# Changes to a minibinder against a DUF6699 protein

The target is a DUF6699 domain-containing protein from Marasmiineae.

Target sequence: MHPLLASTHLSHAPISYDVRLAPSSTSIVDRRTRTPIPPHTLSQPATDPPSAKSVLRCDKLPWPVIFHAASTITNLDLLRAVHSALSMQVTQEEWDALGHGTHAQLKATRAYETRCAAAGLGTGAWEGGIRRIDWLGEKTCLVGIEVDRSSVESGVGKLIFARP

Starting binder sequence: MFIPISLEFKGEIVLINLEIRKAGRRSRRRSGGSDSTVNIRIFYKKRKKDLQKLVKKIIKILKLIFKAKGFEVKVEEEEFKN

A model of the two together, with the target as the first chain:
Amino acid sequence: MHPLLASTHLSHAPISYDVRLAPSSTSIVDRRTRTPIPPHTLSQPATDPPSAKSVLRCDKLPWPVIFHAASTITNLDLLRAVHSALSMQVTQEEWDALGHGTHAQLKATRAYETRCAAAGLGTGAWEGGIRRIDWLGEKTCLVGIEVDRSSVESGVGKLIFARP
Amino acid sequence: MFIPISLEFKGEIVLINLEIRKAGRRSRRRSGGSDSTVNIRIFYKKRKKDLQKLVKKIIKILKLIFKAKGFEVKVEEEEFKN
């Protein structure tokens, strides 16, 4: 994993990216300095060795983030894929699979309500419906990707989120 | 588009699932029929009389709101198994 994204159980990566926001020069920053990550760094391969595919999971999400590129996945491509995946609407079938009235459904409903309340009434957030990002609750800031050292496939890892 | 709502009334949970399908922008040129739909699924313990009364009121209000916005409304009441 590129040093920008590499997280361990001991330390977060240098990146700070709030996935509620589209990836940009203002939303993708160095966690310590709070300055934009240079465009050159964002254009570098996200994995070592470089890969055209990525499978990222998160303990909070029942769905993996799966991304295939036409060529080498860059750091920016990966961040865009994560943002796009978390912005997806949840289907009735996916919702029903959690089981009606379960803790999983109620927790997601509360997170959705909290997000809409924070955005403000009349902003259209409520009318947009529940989205996969609602499973992250308050921990919307991507602070790294952990890779299993035993894995032989590049582009496989675990997304690590923290509070903004 | 999917909107979950949870309510608690007298220690019991009522779940309301709104599946909303909005008509495209071009559909506003058509009069007469509605191209927008909402499917309302409501889960509650149907044997509870207080919940039956609450749910009937909720259905009335939701139908009024969505029909006023030009939606065709479908309602399904389902037994809450858990």

All structures and binding effects described here come from computation, not from measurement.

## 1. E19->W

In complex with the target, the E19->W mutant is predicted to be affinity-neutral. On the binder's second strand, glutamate rests against target Q92, while tryptophan spreads across V90, T91, Q92 and W95. Binder F2 loses its own contact with Q92, so the larger ring may simply trade one contact for another. The starting design remains the running best.

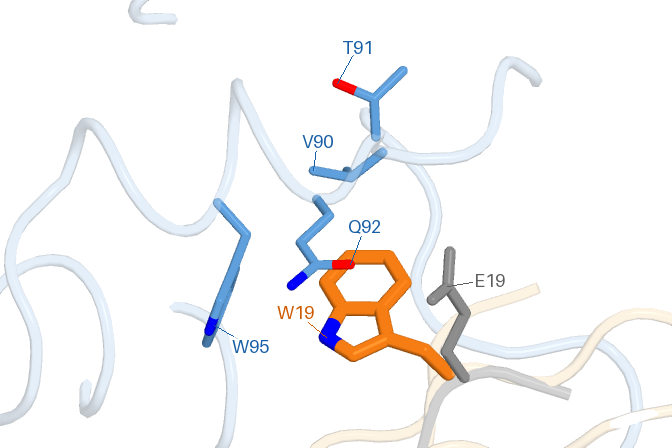
E19->W beside target V90, T91, Q92 and W95, with the old side chain gray, the new one orange and target residues blue. Here and below, any dashes link polar atoms that lie close in one sampled model; the text counts only contacts that most of the models share.

## 2. F80->Y

With F80->Y, the modelled complex stays as stable as before. This binder loop residue lies against target G101 with either ring. The added hydroxyl finds no hydrogen-bond partner on the target, which may be why it adds nothing, and F80 stays.

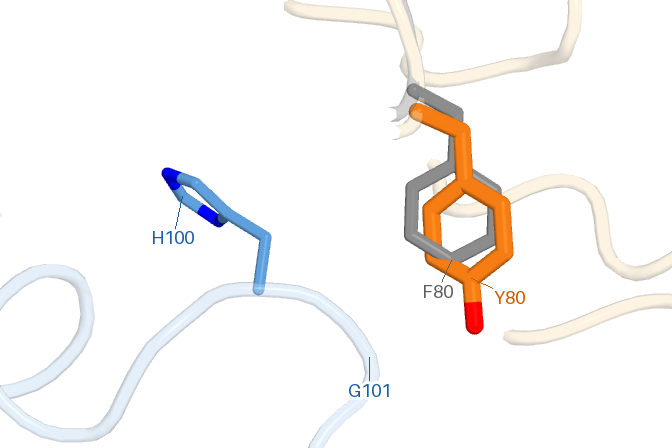
F80->Y near target H100 and G101.

## 3. S6->Y

Predicted affinity following S6->Y turns out essentially unchanged. Serine, on the binder's first strand, only grazes target L106, T109 and E113, whereas tyrosine settles against L106. There is evidently room for a ring, but the contact brings no clear benefit and the change is dropped.

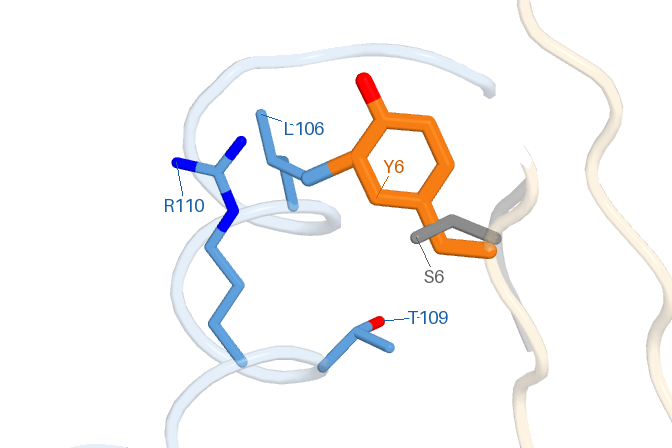
S6->Y with target L106, T109 and R110.

## 4. P4->W and F80->N

Together, P4->W and F80->N strongly disfavor predicted binding. The mutant cannot be placed reliably on the target, so only the old contacts offer clues. Binder P4, on the first strand, nestles among target W95, T109, Y112 and I130, where tryptophan may be too bulky. Asparagine also removes the ring beside target G101. Either could be responsible, and neither is kept.

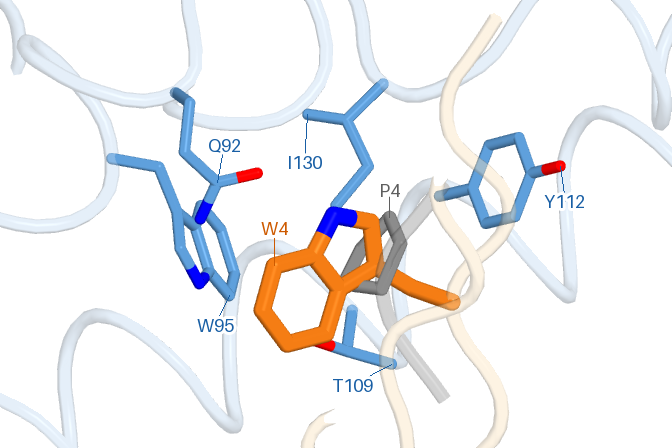
P4->W among target Q92, W95, T109, Y112 and I130.

## 5. F2->R and S6->D

The complex bearing F2->R and S6->D is predicted to be far looser than with the running best, and its arrangement is uncertain. Binder F2, on the first strand, sits against target Q92, W95 and I130 and makes a backbone hydrogen bond with I130. Arginine would bring charge into that largely nonpolar site, while aspartate at binder position 6 might repel target E113. Both explanations are plausible, and the pair is discarded.

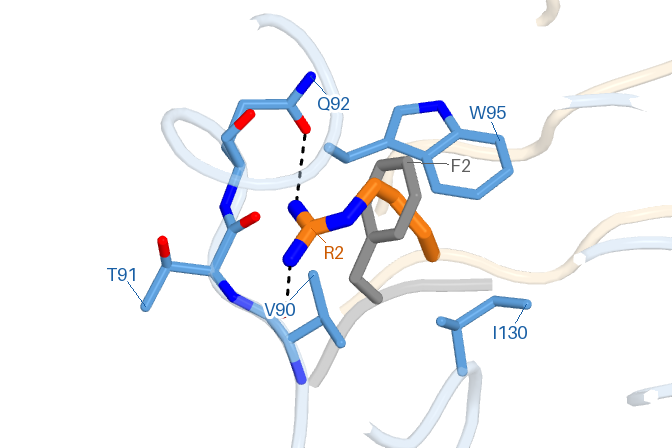
F2->R with target V90, T91, Q92, W95 and I130.

## 6. F2->L and N17->R

Grafting F2->L and N17->R onto the running best leaves its predicted grip about the same. Leucine keeps the contacts with target Q92 and W95 and the backbone bond to I130, but no longer packs against I130. On the binder's second strand, N17 only brushes target W95, D96 and H100, while arginine lies along W95 and hydrogen-bonds to Q92.

Elsewhere, binder S6 gains hydrogen bonds to target E113 and binder E8 forms a salt bridge with target R110, but the bridge from binder R41 to target D96 disappears. Gains and losses may cancel, and neither change is adopted here.

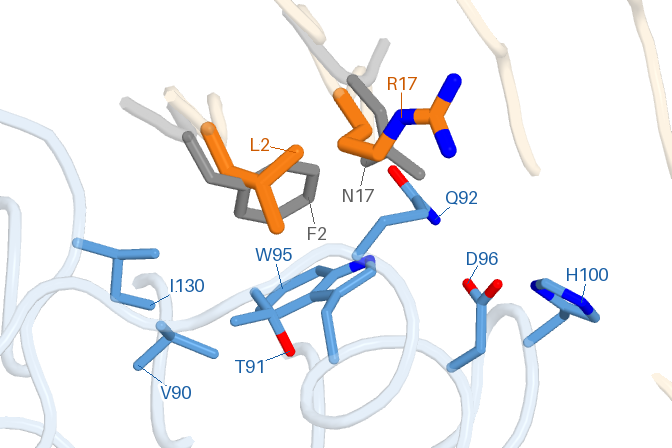
F2->L and N17->R with target V90, T91, Q92, W95, D96, H100 and I130.

## 7. S6->G and L15->V

The mutant carrying S6->G and L15->V is predicted to have greatly reduced affinity. No dependable binding geometry emerges. Glycine may make the binder's first strand too flexible, and valine on the second strand may fall short of target H100, which leucine reaches. Their effects cannot be separated, and both original residues stay.

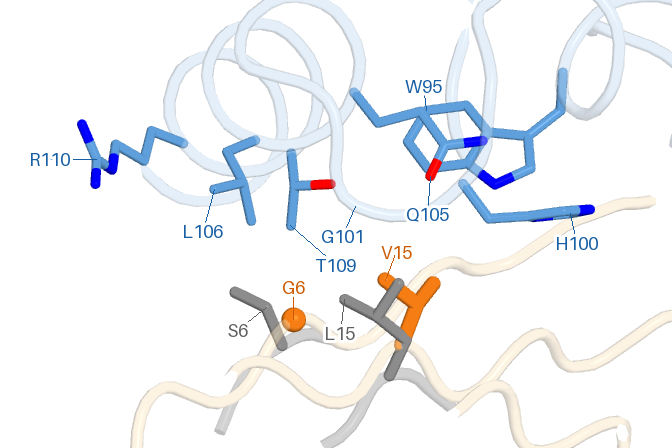
S6->G and L15->V with target W95, H100, G101, Q105, L106, T109 and R110.

## 8. M1->S and R41->G

With M1->S and R41->G, the predicted complex holds about as well as before. At the binder's N-terminus, methionine's packing against target E127, G128 and G129 gives way to a hydrogen bond from serine to the E127 backbone. On the third strand, glycine gives up the salt bridge to target D96 and makes no lasting contact. That bridge seems dispensable in this setting, perhaps because exposed charges are already well solvated. The running best is retained.

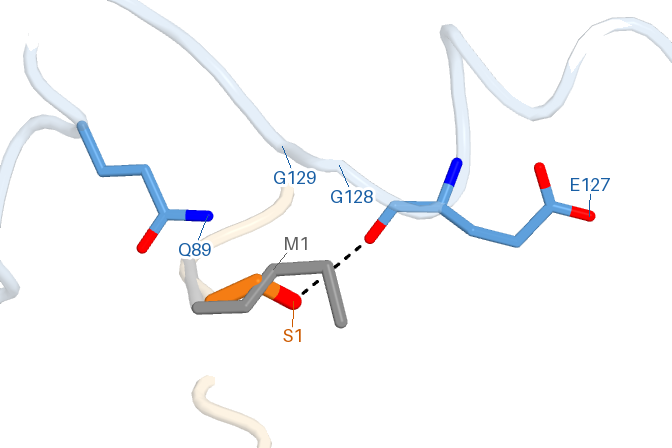
M1->S beside target Q89, E127, G128 and G129.

## 9. E19->N and F43->D

Computed affinity following E19->N and F43->D turns out higher. Asparagine keeps the contact with target Q92 and adds a hydrogen bond, a natural pairing of amides. Aspartate, on the binder's third strand, lies against target H100 as phenylalanine did. Binder I13 also meets target L106, and binder S6 hydrogen-bonds to target E113 through both backbone and side chain.

The gain cannot be assigned to either change, and the S6 bonds also appeared in mutant 6 without a net benefit. This mutant becomes the running best.

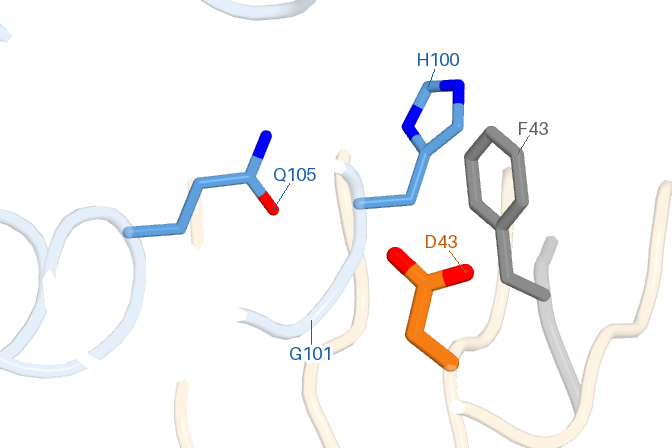
F43->D with target H100, G101 and Q105.

## 10. I3->L and S6->K

The combination of I3->L and S6->K heavily disfavors binding in the prediction, leaving no trustworthy model of the complex. Binder I3, on the first strand, lies against target Y112 and W126, and leucine's different branching may fit them less well. Lysine could in principle pair with target E113, but it removes the serine hydroxyl bonded there and may come near target R110. The cause is unresolved, and both changes are dropped.

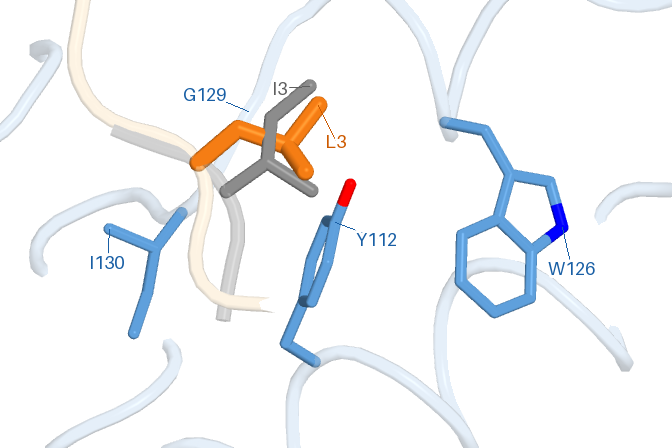
I3->L with target Y112, W126, G129 and I130.

## 11. F2->I

The complex bearing F2->I is predicted to be tighter than with the running best. Isoleucine touches the same target residues, Q92, W95 and I130, and preserves the backbone bond to I130, so the contacts alone do not explain the gain. Its beta-branched side chain may steady the strand or fit more snugly than a flat ring. The change joins the running best.

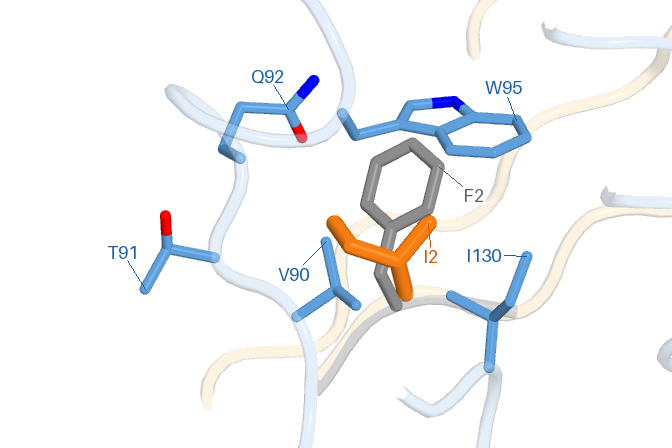
F2->I with target V90, T91, Q92, W95 and I130.

## 12. N17->R and D43->Y

Grafting N17->R and D43->Y onto the running best greatly improves its predicted grip. Arginine replaces asparagine's hydrogen bond to target W95 with packing against that residue. Tyrosine keeps aspartate's contacts with target H100 and G101 and makes its own hydrogen bond to W95.

Around them, binder L15 reaches target W95, binder F80 meets target H103, and binder R41 bridges to target D96 while leaving H100. Binder N19 no longer packs against target Q92. Fuller enclosure of W95 may underlie the gain, though neither change is tested alone. Both are carried forward.

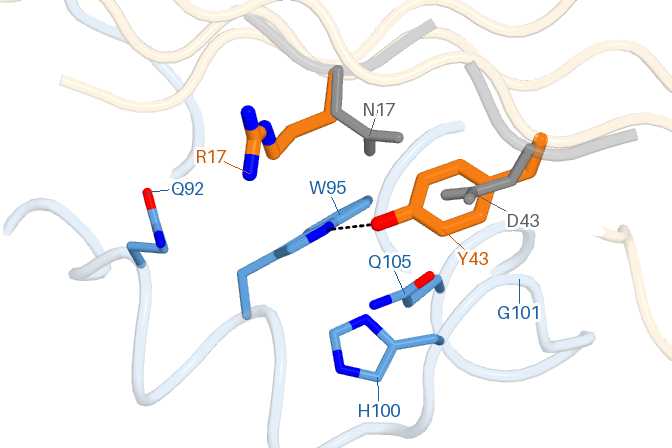
N17->R and D43->Y with target Q92, W95, H100, G101 and Q105.

## 13. I3->K and Y43->E

For the binder in complex with the target, I3->K with Y43->E is predicted to be severely affinity-reducing. The mutant finds no convincing placement. Lysine puts a charge where isoleucine meets target Y112, and glutamate removes the ring lying against target H100 and G101, along with the hydroxyl that can bond to W95. Aspartate was accommodated at binder position 43 earlier, so negative charge alone is an unlikely explanation. The running best keeps I3 and Y43.

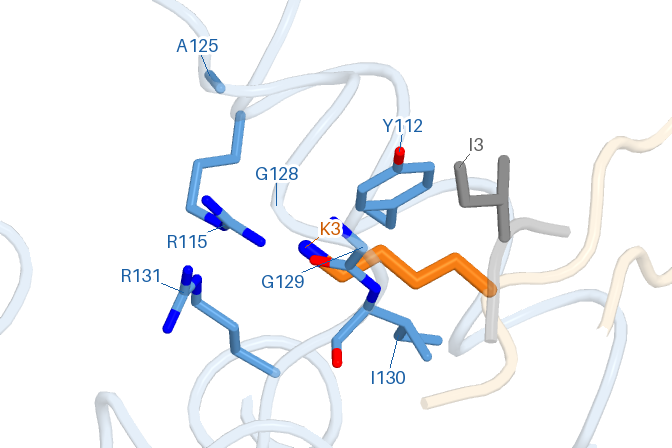
I3->K, laid onto the earlier design's pose, with target Y112, R115, A125, G128, G129, I130 and R131.

## 14. R21->E

After R21->E, the modelled complex is about as strong as before. Arginine, on the binder's second strand, only skims target Q92, and glutamate makes no persistent contact. Binder Y43 picks up a hydrogen bond to target H100 without evident benefit. Tolerance of a charge reversal suggests that position 21 is peripheral, and the change is not kept.

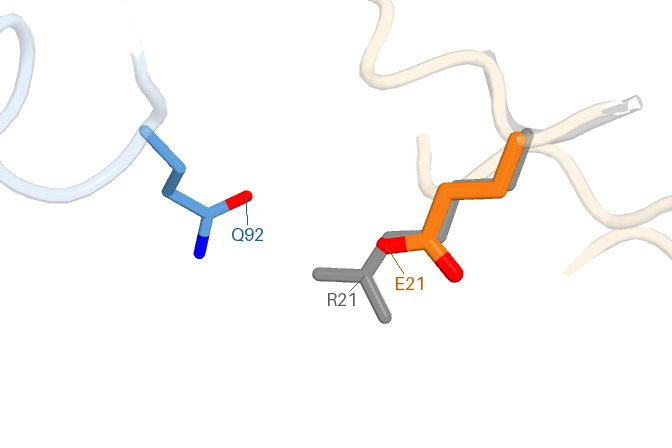
R21->E near target Q92.

## 15. F80->H

Predicted affinity following F80->H turns out lower. In the running best, this binder phenylalanine covers target G101, T102, H103 and L106, whereas histidine retains only a glancing contact with G101. Tyrosine was tolerated in the starting design, so the patch probably prefers a six-membered aromatic ring to the smaller, more polar imidazole. F80 stays.

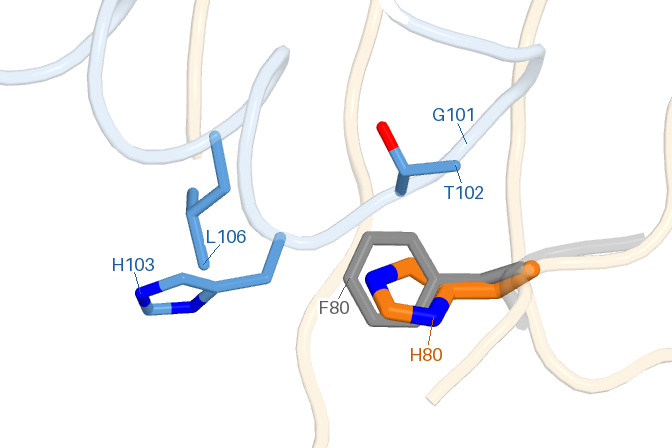
F80->H with target G101, T102, H103 and L106.

## 16. I2->Y and Y43->T

Introducing I2->Y and Y43->T sharply disfavors predicted binding, and the mutant's position on the target is unresolved. Phenylalanine fitted at binder position 2, so any trouble tyrosine causes beside target Q92, W95 and I130 may come from its hydroxyl. Threonine at binder position 43 is probably too short to bond to W95 while covering H100 and G101. Neither change can be singled out, and both are set aside.

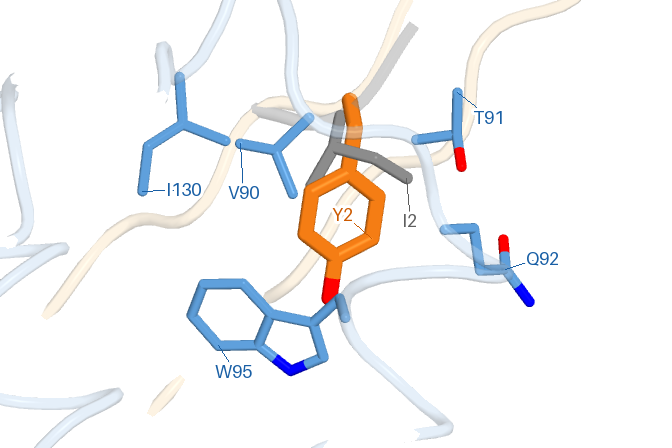
I2->Y with target V90, T91, Q92, W95 and I130.

## 17. R21->K

The modelled complex bearing R21->K is likely no different in strength from that of the running best. Lysine preserves the charge but loses even the faint contact with target Q92. As with glutamate, this binder position seems to contribute little, and R21 remains.

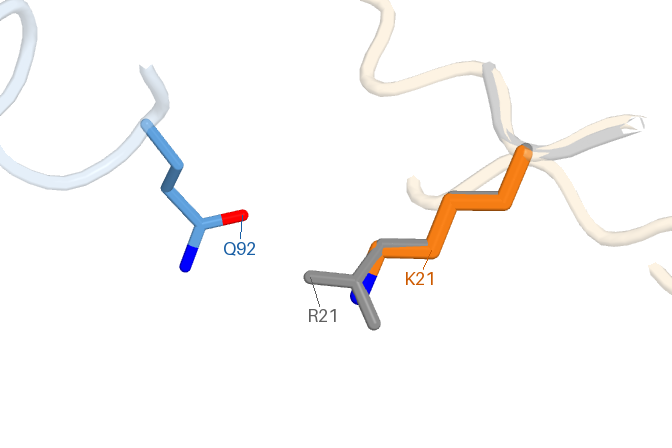
R21->K near target Q92.

## 18. I3->M

Grafting I3->M onto the running best leaves its computed grip about unchanged. Isoleucine's firm contact with target Y112 becomes a light touch across Y112, W126, E127 and G129. Binder R17 and Y43 gain hydrogen bonds to target Q92 and H100, respectively, which may offset the looser packing. The change is not adopted.

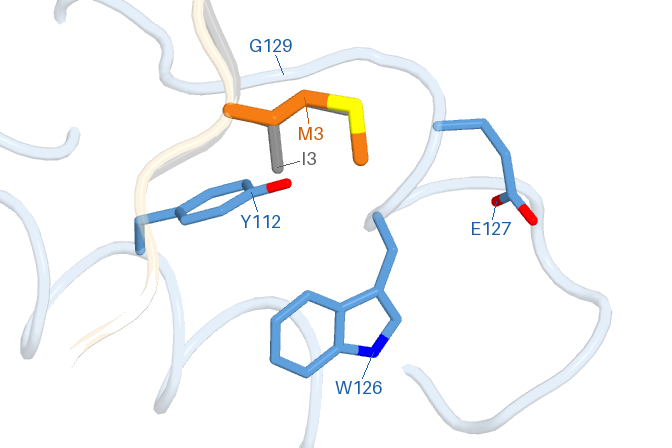
I3->M with target Y112, W126, E127 and G129.

## What the target favors

The best design overall is mutant 12, which differs from the start by F2->I, N17->R, E19->N and F43->Y. It is predicted to bind far better than the starting design, with a confidently modelled interface.

Final binder sequence: MIIPISLEFKGEIVLIRLNIRKAGRRSRRRSGGSDSTVNIRIYYKKRKKDLQKLVKKIIKILKLIFKAKGFEVKVEEEEFKN

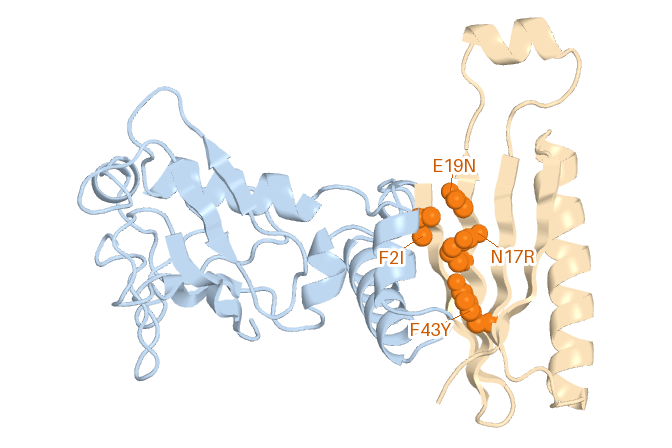
The final complex, with the target pale blue, the binder pale orange and side chains that differ from the start as orange spheres.

The predictions favor a binder that surrounds target W95. Binder I2, P4, L15 and R17 lie against it, and Y43 hydrogen-bonds to it while covering target H100 and G101. Position 2 suits a nonpolar side chain, with its backbone bonded to target I130, and isoleucine there is the only gain traced to a single change. Compact P4 and nonpolar I3 meet target Y112, while I13 meets target L106.

Around this core, the favored design uses small polar residues, with binder N19 bonding to target Q92 and S6 to target E113. Binder position 80 prefers a phenylalanine-like ring against target G101 to L106, next to a backbone bond from binder K81 to G101. Binder position 21 tolerates either charge, and M1 and R41 could be replaced together in the starting design without predicted cost.

The predictions argue most directly against histidine at binder position 80, and extra bulk at 6 or 19 earns nothing. They also counsel caution with charge at 2 or 3, tyrosine at 2, leucine at 3, tryptophan at 4, glycine or charge at 6, valine at 15, asparagine at 80, and replacing Y43 with glutamate or threonine. Each of those appears only in a paired change, so its individual cost remains uncertain.